A tryptophan in a loop of the target, a bacterial glyoxalase-like domain protein, offered a broad aromatic face to a 78-residue minibinder. Nearby lay a largely nonpolar patch of helix and an arginine-rich tail. All structures and outcomes here were model predictions, and experiments might show different effects on binding.

Target sequence: MQLTTPLPAVADLERSFRFYRGLFEQEAVLDLGGNLSLSGGFALQQDFDRLAGIPKDSVMRRSNNMELYFETEDFDGFVARLSARKDIDYAHPPRKHPWQQRAVRIYAPDGQLIEVGESMRTIARRFHEEGRRPRRSPH

Starting binder: GAEAMVQRLLRLYAEELGVDPEENPDLMEAVGEFFEFFAEPFDKMGLPDEDLRGFIRQAVRSQFFHEVVAEVLEELAQ

Here is the predicted structure of the unmutated complex.
């Protein structure tokens, strides 16, 4: 059995595509009309209730029962892009974990939870440049 | 020191992920190699087990973890 397509439900396909392209560098891979596959390996589904055969009001926003996780090599740049917009719905502000990774959580236009964190390679590289020498290079 | 912190991280990893270290020696070696990138700074920072467990849960989702572990497992299989 293979997992093929994580499938966020969206009310407005074009709006959601602009959101994922603009903030997450996602490109369209396959447009099936009402369903758009993205380069990150997930797809956007308009009219999800009709696809699933479930009540429209059971398609919940902000359920917080899943998240998409993205890593960035430029967290400051990402936060700057978020701060320049008035339409970002934060679940929590940018914060720093005890292990020195910064992360932020936002909601997509249709309420999916998204986490963006500094890549663990960047964290390791930062420690390496401070004179700590693992057997492997983080670069 | 850093070696003790790697062993501490490996113990916590096994607990968090439900891995039997005796049944998975190559995996434990590979994960230990990943933890070596972080052990000395984490030891100097004095991170408690709660924070180390949080780190482990986050790290296993990362591309860097998967790349290091896959590389070491491939080396061990040769």
């Amino acid at each position: 059995m293979q997992l093929t397509t994580p499938l966020p439900a969206v009310a407005d396909l074009e709006r959601s595509f602009r959101f994922y392209r603009g903030l997450f560098e996602q490109e369209a891979v396959l447009d099936l009309g009402g369903n758009l596959s993205l380069s990150g390996g997930f797809a956007l589904q308009q009219d999800f209730d009709r696809l699933a055969g479930i009540p429209k009001d059971s398609v919940m926003r902000r359920s917080n029962n899943m998240e998409l996780y993205f890593e960035t090599e430029d967290f400051d740049g990402f936060v700057a892009r978020l701060s320049a917009r008035k339409d970002i719905d934060y679940a929590h502000p940018p914060r720093k974990h005890p292990w020195q990774q910064r992360a932020v959580r936002i909601y997509a236009p249709d309420g999916q939870l998204i986490e963006v964190g500094e890549s663990m390679r960047t964290i390791a590289r930062r420690f390496h440049e401070e004179g700590r020498r693992p057997r492997r290079s983080p670069h | 020191g850093a070696e003790a912190m790697v062993q501490r991280l490996l113990r916590l990893y096994a607990e968090e992920l439900g891995v039997d270290p005796e049944e998975n020696p190559d995996l434990m070696e590979a994960v230990g190699e990943f933890f070596e990138f972080f052990a000395e700074p984490f030891d100097k920072m004095g991170l408690p087990d709660e924070d180390l467990r949080g780190f482990i849960r986050q790290a296993v989702r990362s591309q860097f973890f998967h790349e290091v572990v896959a590389e070491v497992l491939e080396e061990l299989a040769q």

Each mutant was made from the running best, initially this starting design, and compared with it.

E40W changed a glutamate in the binder's second helix that lay against the target's Arg132. The predicted ranking hardly moved, and the replacement was dropped. Tryptophan met the same arginine while binder Pro41 lost touch with it, so the ring may merely have traded one contact for another.

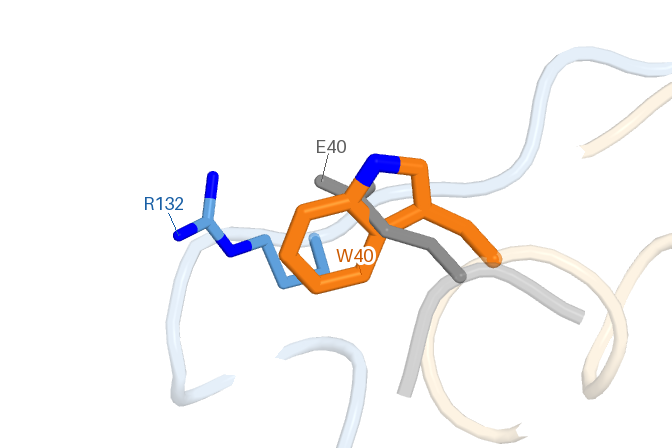
E40W beside target Arg132, with the old side chain in gray, the new one in orange and target residues in blue. Only one of the repeated predictions is pictured each time, with dashes for its possible hydrogen bonds; the discussion ignores those that don't recur across predictions.

F55I replaced a phenylalanine in the third helix that rested on the target's Trp99 and Met120. The mutant was far less likely to bind, by the model. Isoleucine reached Trp99 but not Met120, which binder Gln58 also lost, although Phe38 gained it. A short, branched side chain probably could not fill the space of a flat ring.

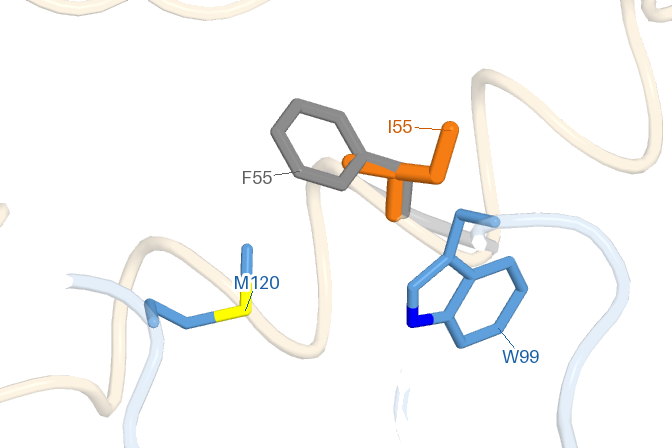
F55I with target Trp99 and Met120.

F42M+F64V removed two binder rings: Phe42 in the second helix touched the target's Trp99 and Phe127, and Phe64 in the fourth touched Met120, Arg121, Ala124 and Pro138. The modelled interaction got weaker. Met42 only grazed Trp99, and Val64 kept just Met120 and Arg121. Thinner nonpolar packing was the likely cause, though neither replacement could be blamed alone.

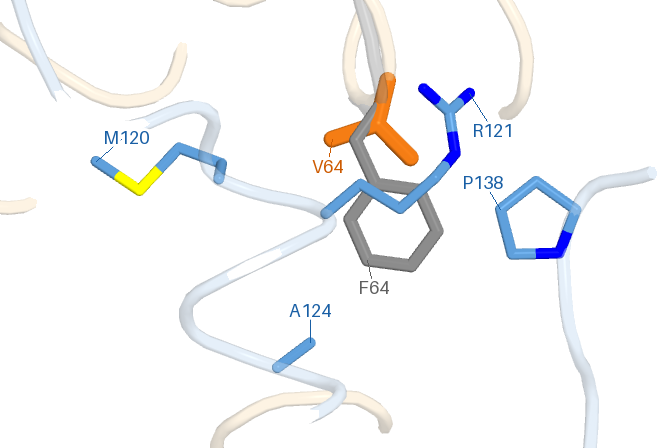
F64V with target Met120, Arg121, Ala124 and Pro138.

M45I+Q58W altered a second-helix methionine lying on the target's Gln100 and a third-helix glutamine that hydrogen-bonded to its Gln101 and Glu115. This mutant ranked lower. Ile45 still met Gln100, and Trp58 retained the glutamine's packing on Trp99, Gln101 and Met120, but its hydrogen bonds were gone, as was binder Gln63's backbone bond to target Glu71. Bulk may have been a poor substitute for polar pairing.

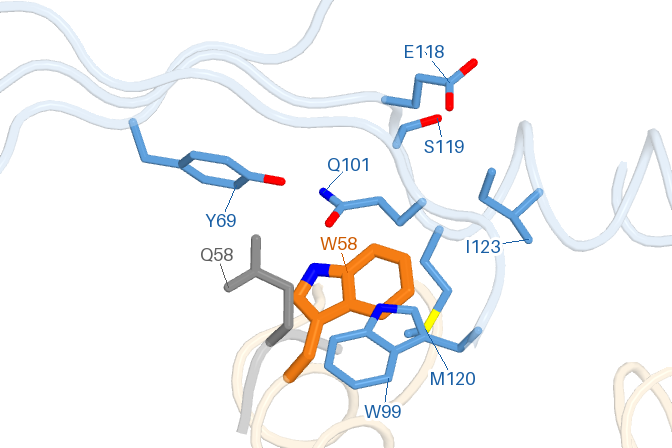
Q58W with target residues including Tyr69, Trp99, Gln101 and Met120.

P41M+A59F changed a second-helix proline set against the target's Phe127 and Arg132, along with a third-helix alanine that brushed Met120. The predicted loss was large, and the model could not place the binder with confidence. Crowding or an altered helix shape was conceivable, but there were no reliable contacts to tell.

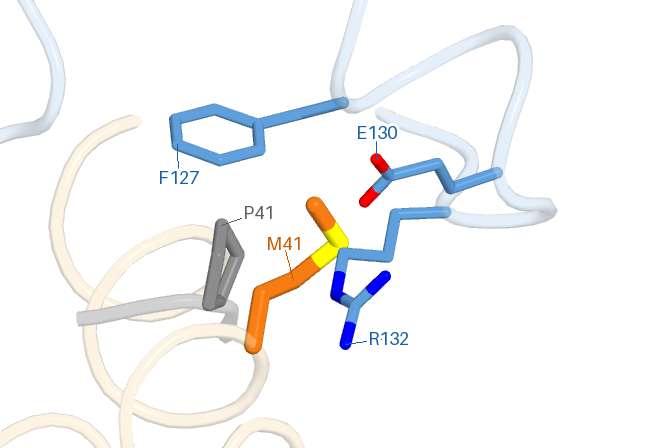
P41M laid onto the earlier design's pose, with target Phe127, Glu130 and Arg132.

E40S shortened the binder glutamate next to the target's Arg132. The mutant ranked level with the running best and was not kept. Serine made no lasting contact with the target, suggesting that this position contributed little.

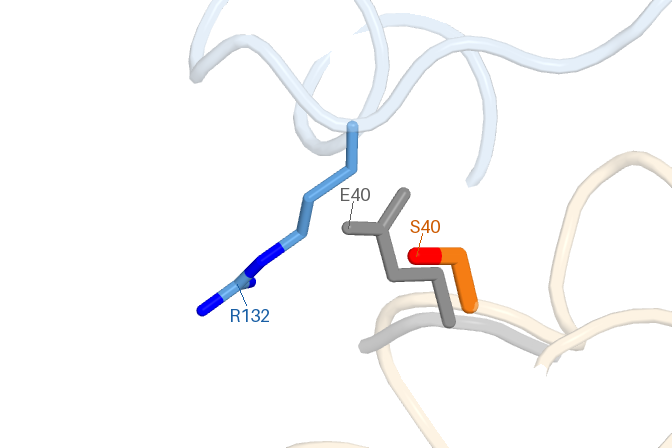
E40S beside target Arg132.

E67K reversed the charge of the binder's Glu67, in the fourth helix, which formed a salt bridge with the target's Arg121. Predicted binding was essentially unchanged, and the glutamate stayed. Lysine now put like charges close together at no evident cost, perhaps because water screened them.

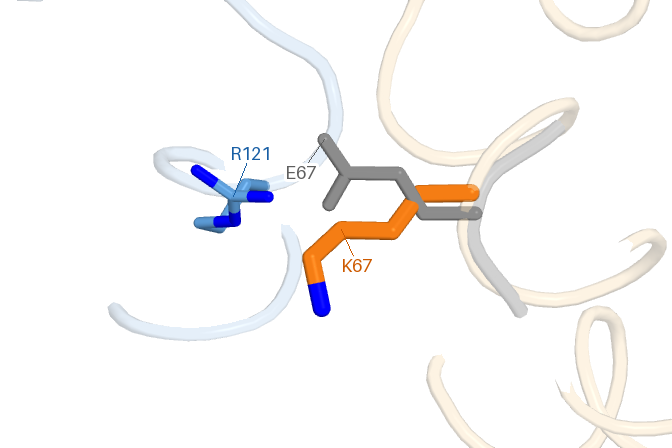
E67K beside target Arg121.

K44E replaced a second-helix lysine that had no stable partner on the target. The model found the mutant about as likely to bind, and it was set aside. Glutamate did form a salt bridge with the target's Arg132, but such a pair may barely repay the cost of shedding water.

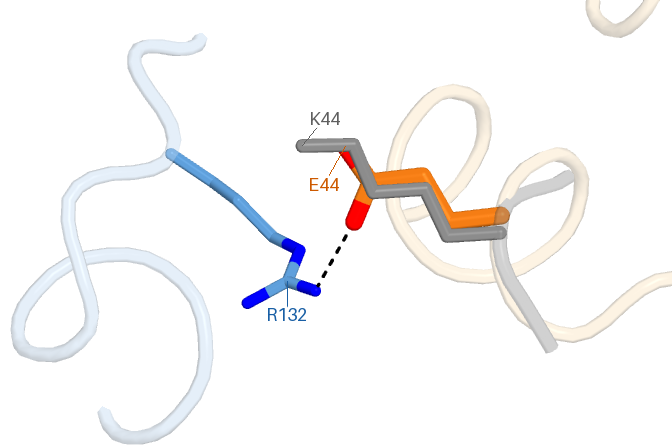
K44E beside target Arg132.

F42Y+L47M changed the binder ring that touched the target's Trp99 and Phe127, and a leucine in the following loop that lay on Pro98. The modelled interaction got stronger, making this the running best. Tyr42 preserved the ring's packing and added a hydrogen bond to the backbone of Trp99, while Met47 reached both Pro98 and Trp99. A closer grip on that target loop probably helped, though the credit could not be divided.

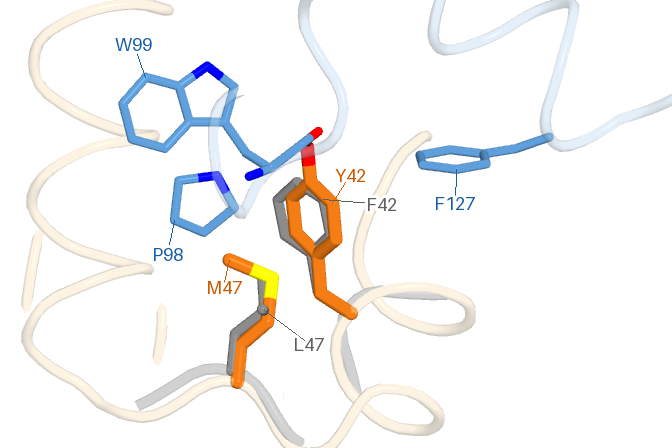
F42Y+L47M with target Pro98, Trp99 and Phe127.

E40W was tried on this new background, where binder Glu40 no longer held any steady contact with the target. The ranking stayed about the same, and the glutamate was retained. Tryptophan restored packing on the target's Arg132, which again seemed to count for little.

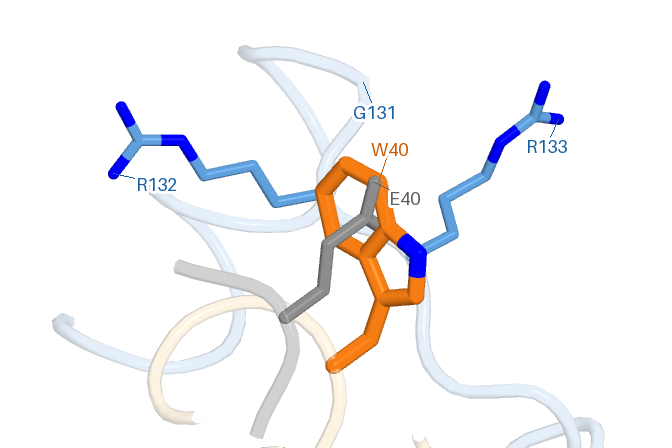
E40W with target Gly131, Arg132 and Arg133.

F55Y+E71V added a hydroxyl to the binder ring on the target's Trp99 and Met120, and removed the salt bridge between the binder's fourth-helix Glu71 and target Arg136. The mutant ranked far lower, with no trustworthy bound arrangement. A hydroxyl might have fitted badly in a snug nonpolar space, but the pair of replacements left the cause unresolved.

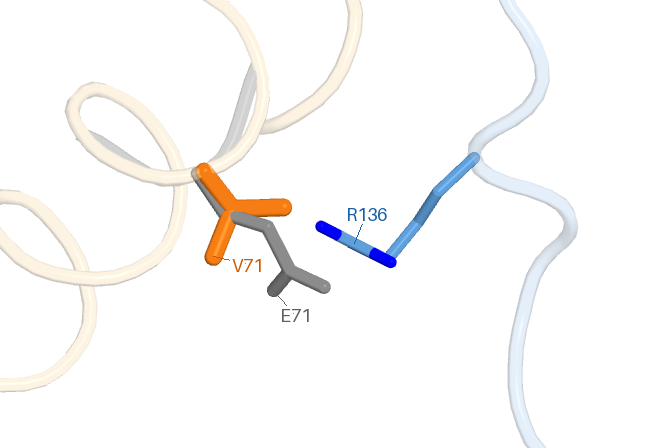
E71V laid onto the earlier design's pose, beside target Arg136.

F37I+F64G replaced the binder's second-helix Phe37, which touched the target's Ala124, Pro134 and Arg136, and Phe64, which covered Met120, Arg121 and Ala124. A predicted loss followed. Ile37 scarcely reached Ala124, Gly64 only skimmed target Glu71, and the salt bridges from binder Glu71 and Glu75 to Arg136 disappeared. The rings had probably held the target's helix and tail together against the binder, and glycine may also have loosened the fourth helix.

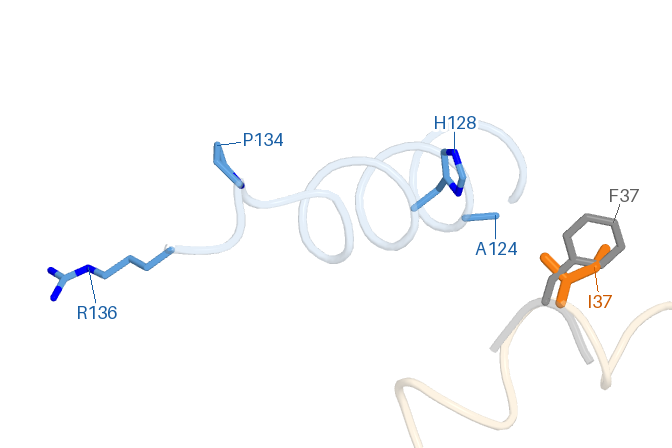
F37I with target Ala124, His128, Pro134 and Arg136.

V60Q replaced a third-helix valine that made no steady contact with the target. The mutant was more likely to bind, by the model, and became the running best. Glutamine found no target partner either, so contacts did not explain the gain. It does suit a helix better than valine, and may have steadied the fold.

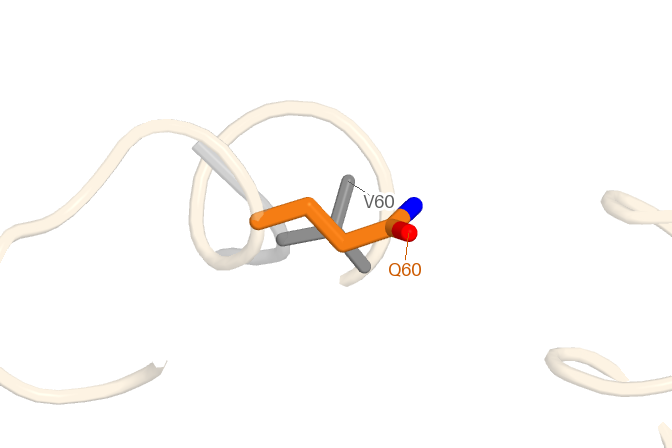
V60Q, with no target residue close enough to be drawn.

L73R put a charge in place of a fourth-helix leucine that likewise stood clear of the target. The result was a predicted gain, and the replacement joined the running best. Arginine also stayed out of the interface, so any benefit was presumably indirect, perhaps through a more polar binder surface.

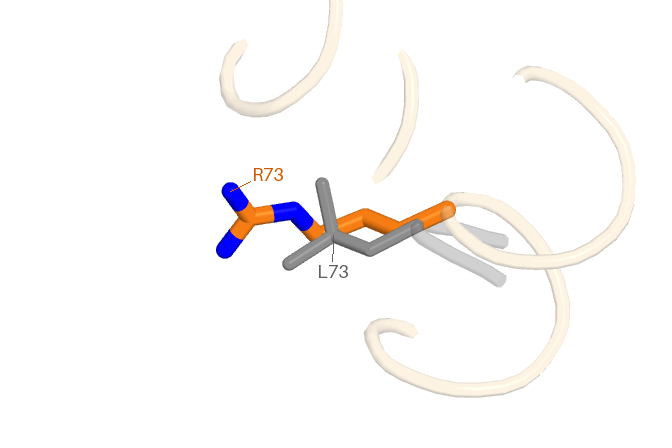
L73R, with no target residue near enough to be shown.

F55S exchanged the third-helix ring, which by then packed only on the target's Trp99, for a small polar group. The modelled interaction got much weaker. Serine still touched Trp99, but binder Tyr42 lost its hydrogen bond to that residue's backbone and Gln58 lost target Met120. The phenylalanine apparently supported its neighbors besides making its own contact.

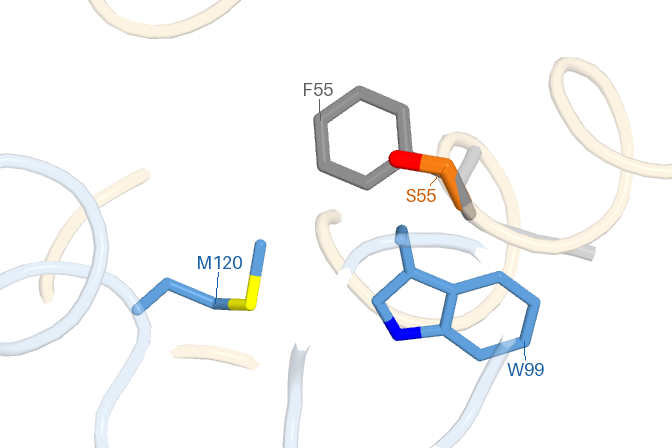
F55S with target Trp99 and Met120.

E71K reversed the charge of binder Glu71, now only in glancing contact with the target's Arg136. The model saw no real difference, and the running best stood. Lysine sat near the like-charged arginine, while binder Glu36 gained packing on target Arg135. Charge at position 71 seemed unimportant on this background.

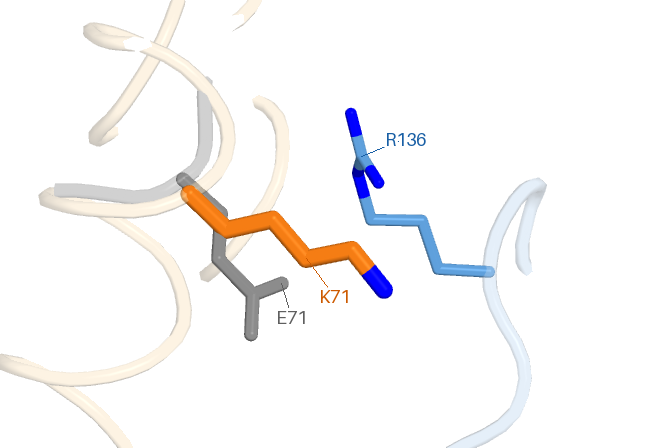
E71K beside target Arg136.

Q58E turned an amide into an acid at the third-helix position that hydrogen-bonded to the target's Gln101 and Glu115 and packed on Tyr69, Trp99, Gln101 and Met120. The mutant ranked lower. Glutamate kept only the Trp99 contact and brought its negative charge close to Glu115. Although nearly identical in shape, it could not donate hydrogen bonds as the amide did, which likely explained the loss.

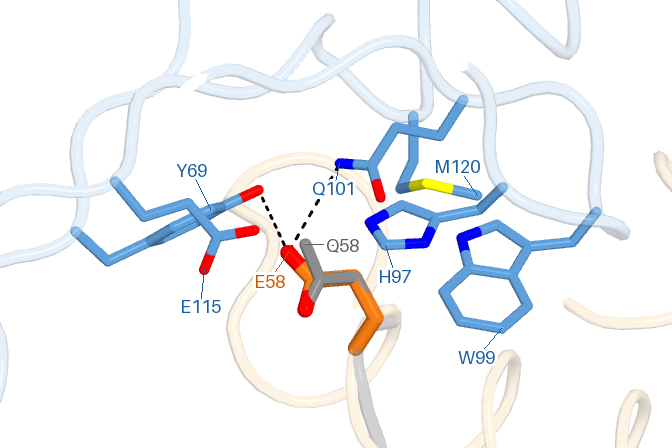
Q58E with target Tyr69, His97, Trp99, Gln101, Glu115 and Met120.

The best design overall carried F42Y+L47M+V60Q+L73R. It ranked far higher than the start, and its interface was predicted with confidence.

Final binder: GAEAMVQRLLRLYAEELGVDPEENPDLMEAVGEFFEFFAEPYDKMGMPDEDLRGFIRQAQRSQFFHEVVAEVREELAQ

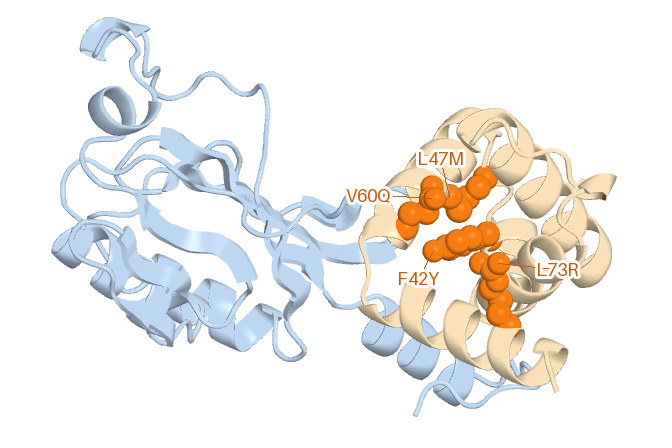
The final complex, with the target in pale blue, the binder in pale orange and side chains that differ from the start as orange spheres.

The predictions favored a binder that enclosed the target's Trp99, with phenylalanine at binder position 55 and the pairing of tyrosine at 42 with methionine at 47. They favored glutamine at 58, whose neutral amide could bond to the target's Gln101 and Glu115. Binder Phe37, Phe38 and Phe64 covered the target's helix from Met120 to Phe127 and the adjoining tail, although Phe38 was never varied and the other two were changed only in double mutants. Away from the interface, the model preferred glutamine at 60 and arginine at 73.

Changes at binder positions 40, 44, 67 and 71, facing the target's arginines, made little predicted difference when tried singly. The things to avoid, by the model, were any of the tested substitutes for Phe55, loss of the other aromatic rings, an acid or a bulky ring at 58, and larger side chains at 41 and 59 together.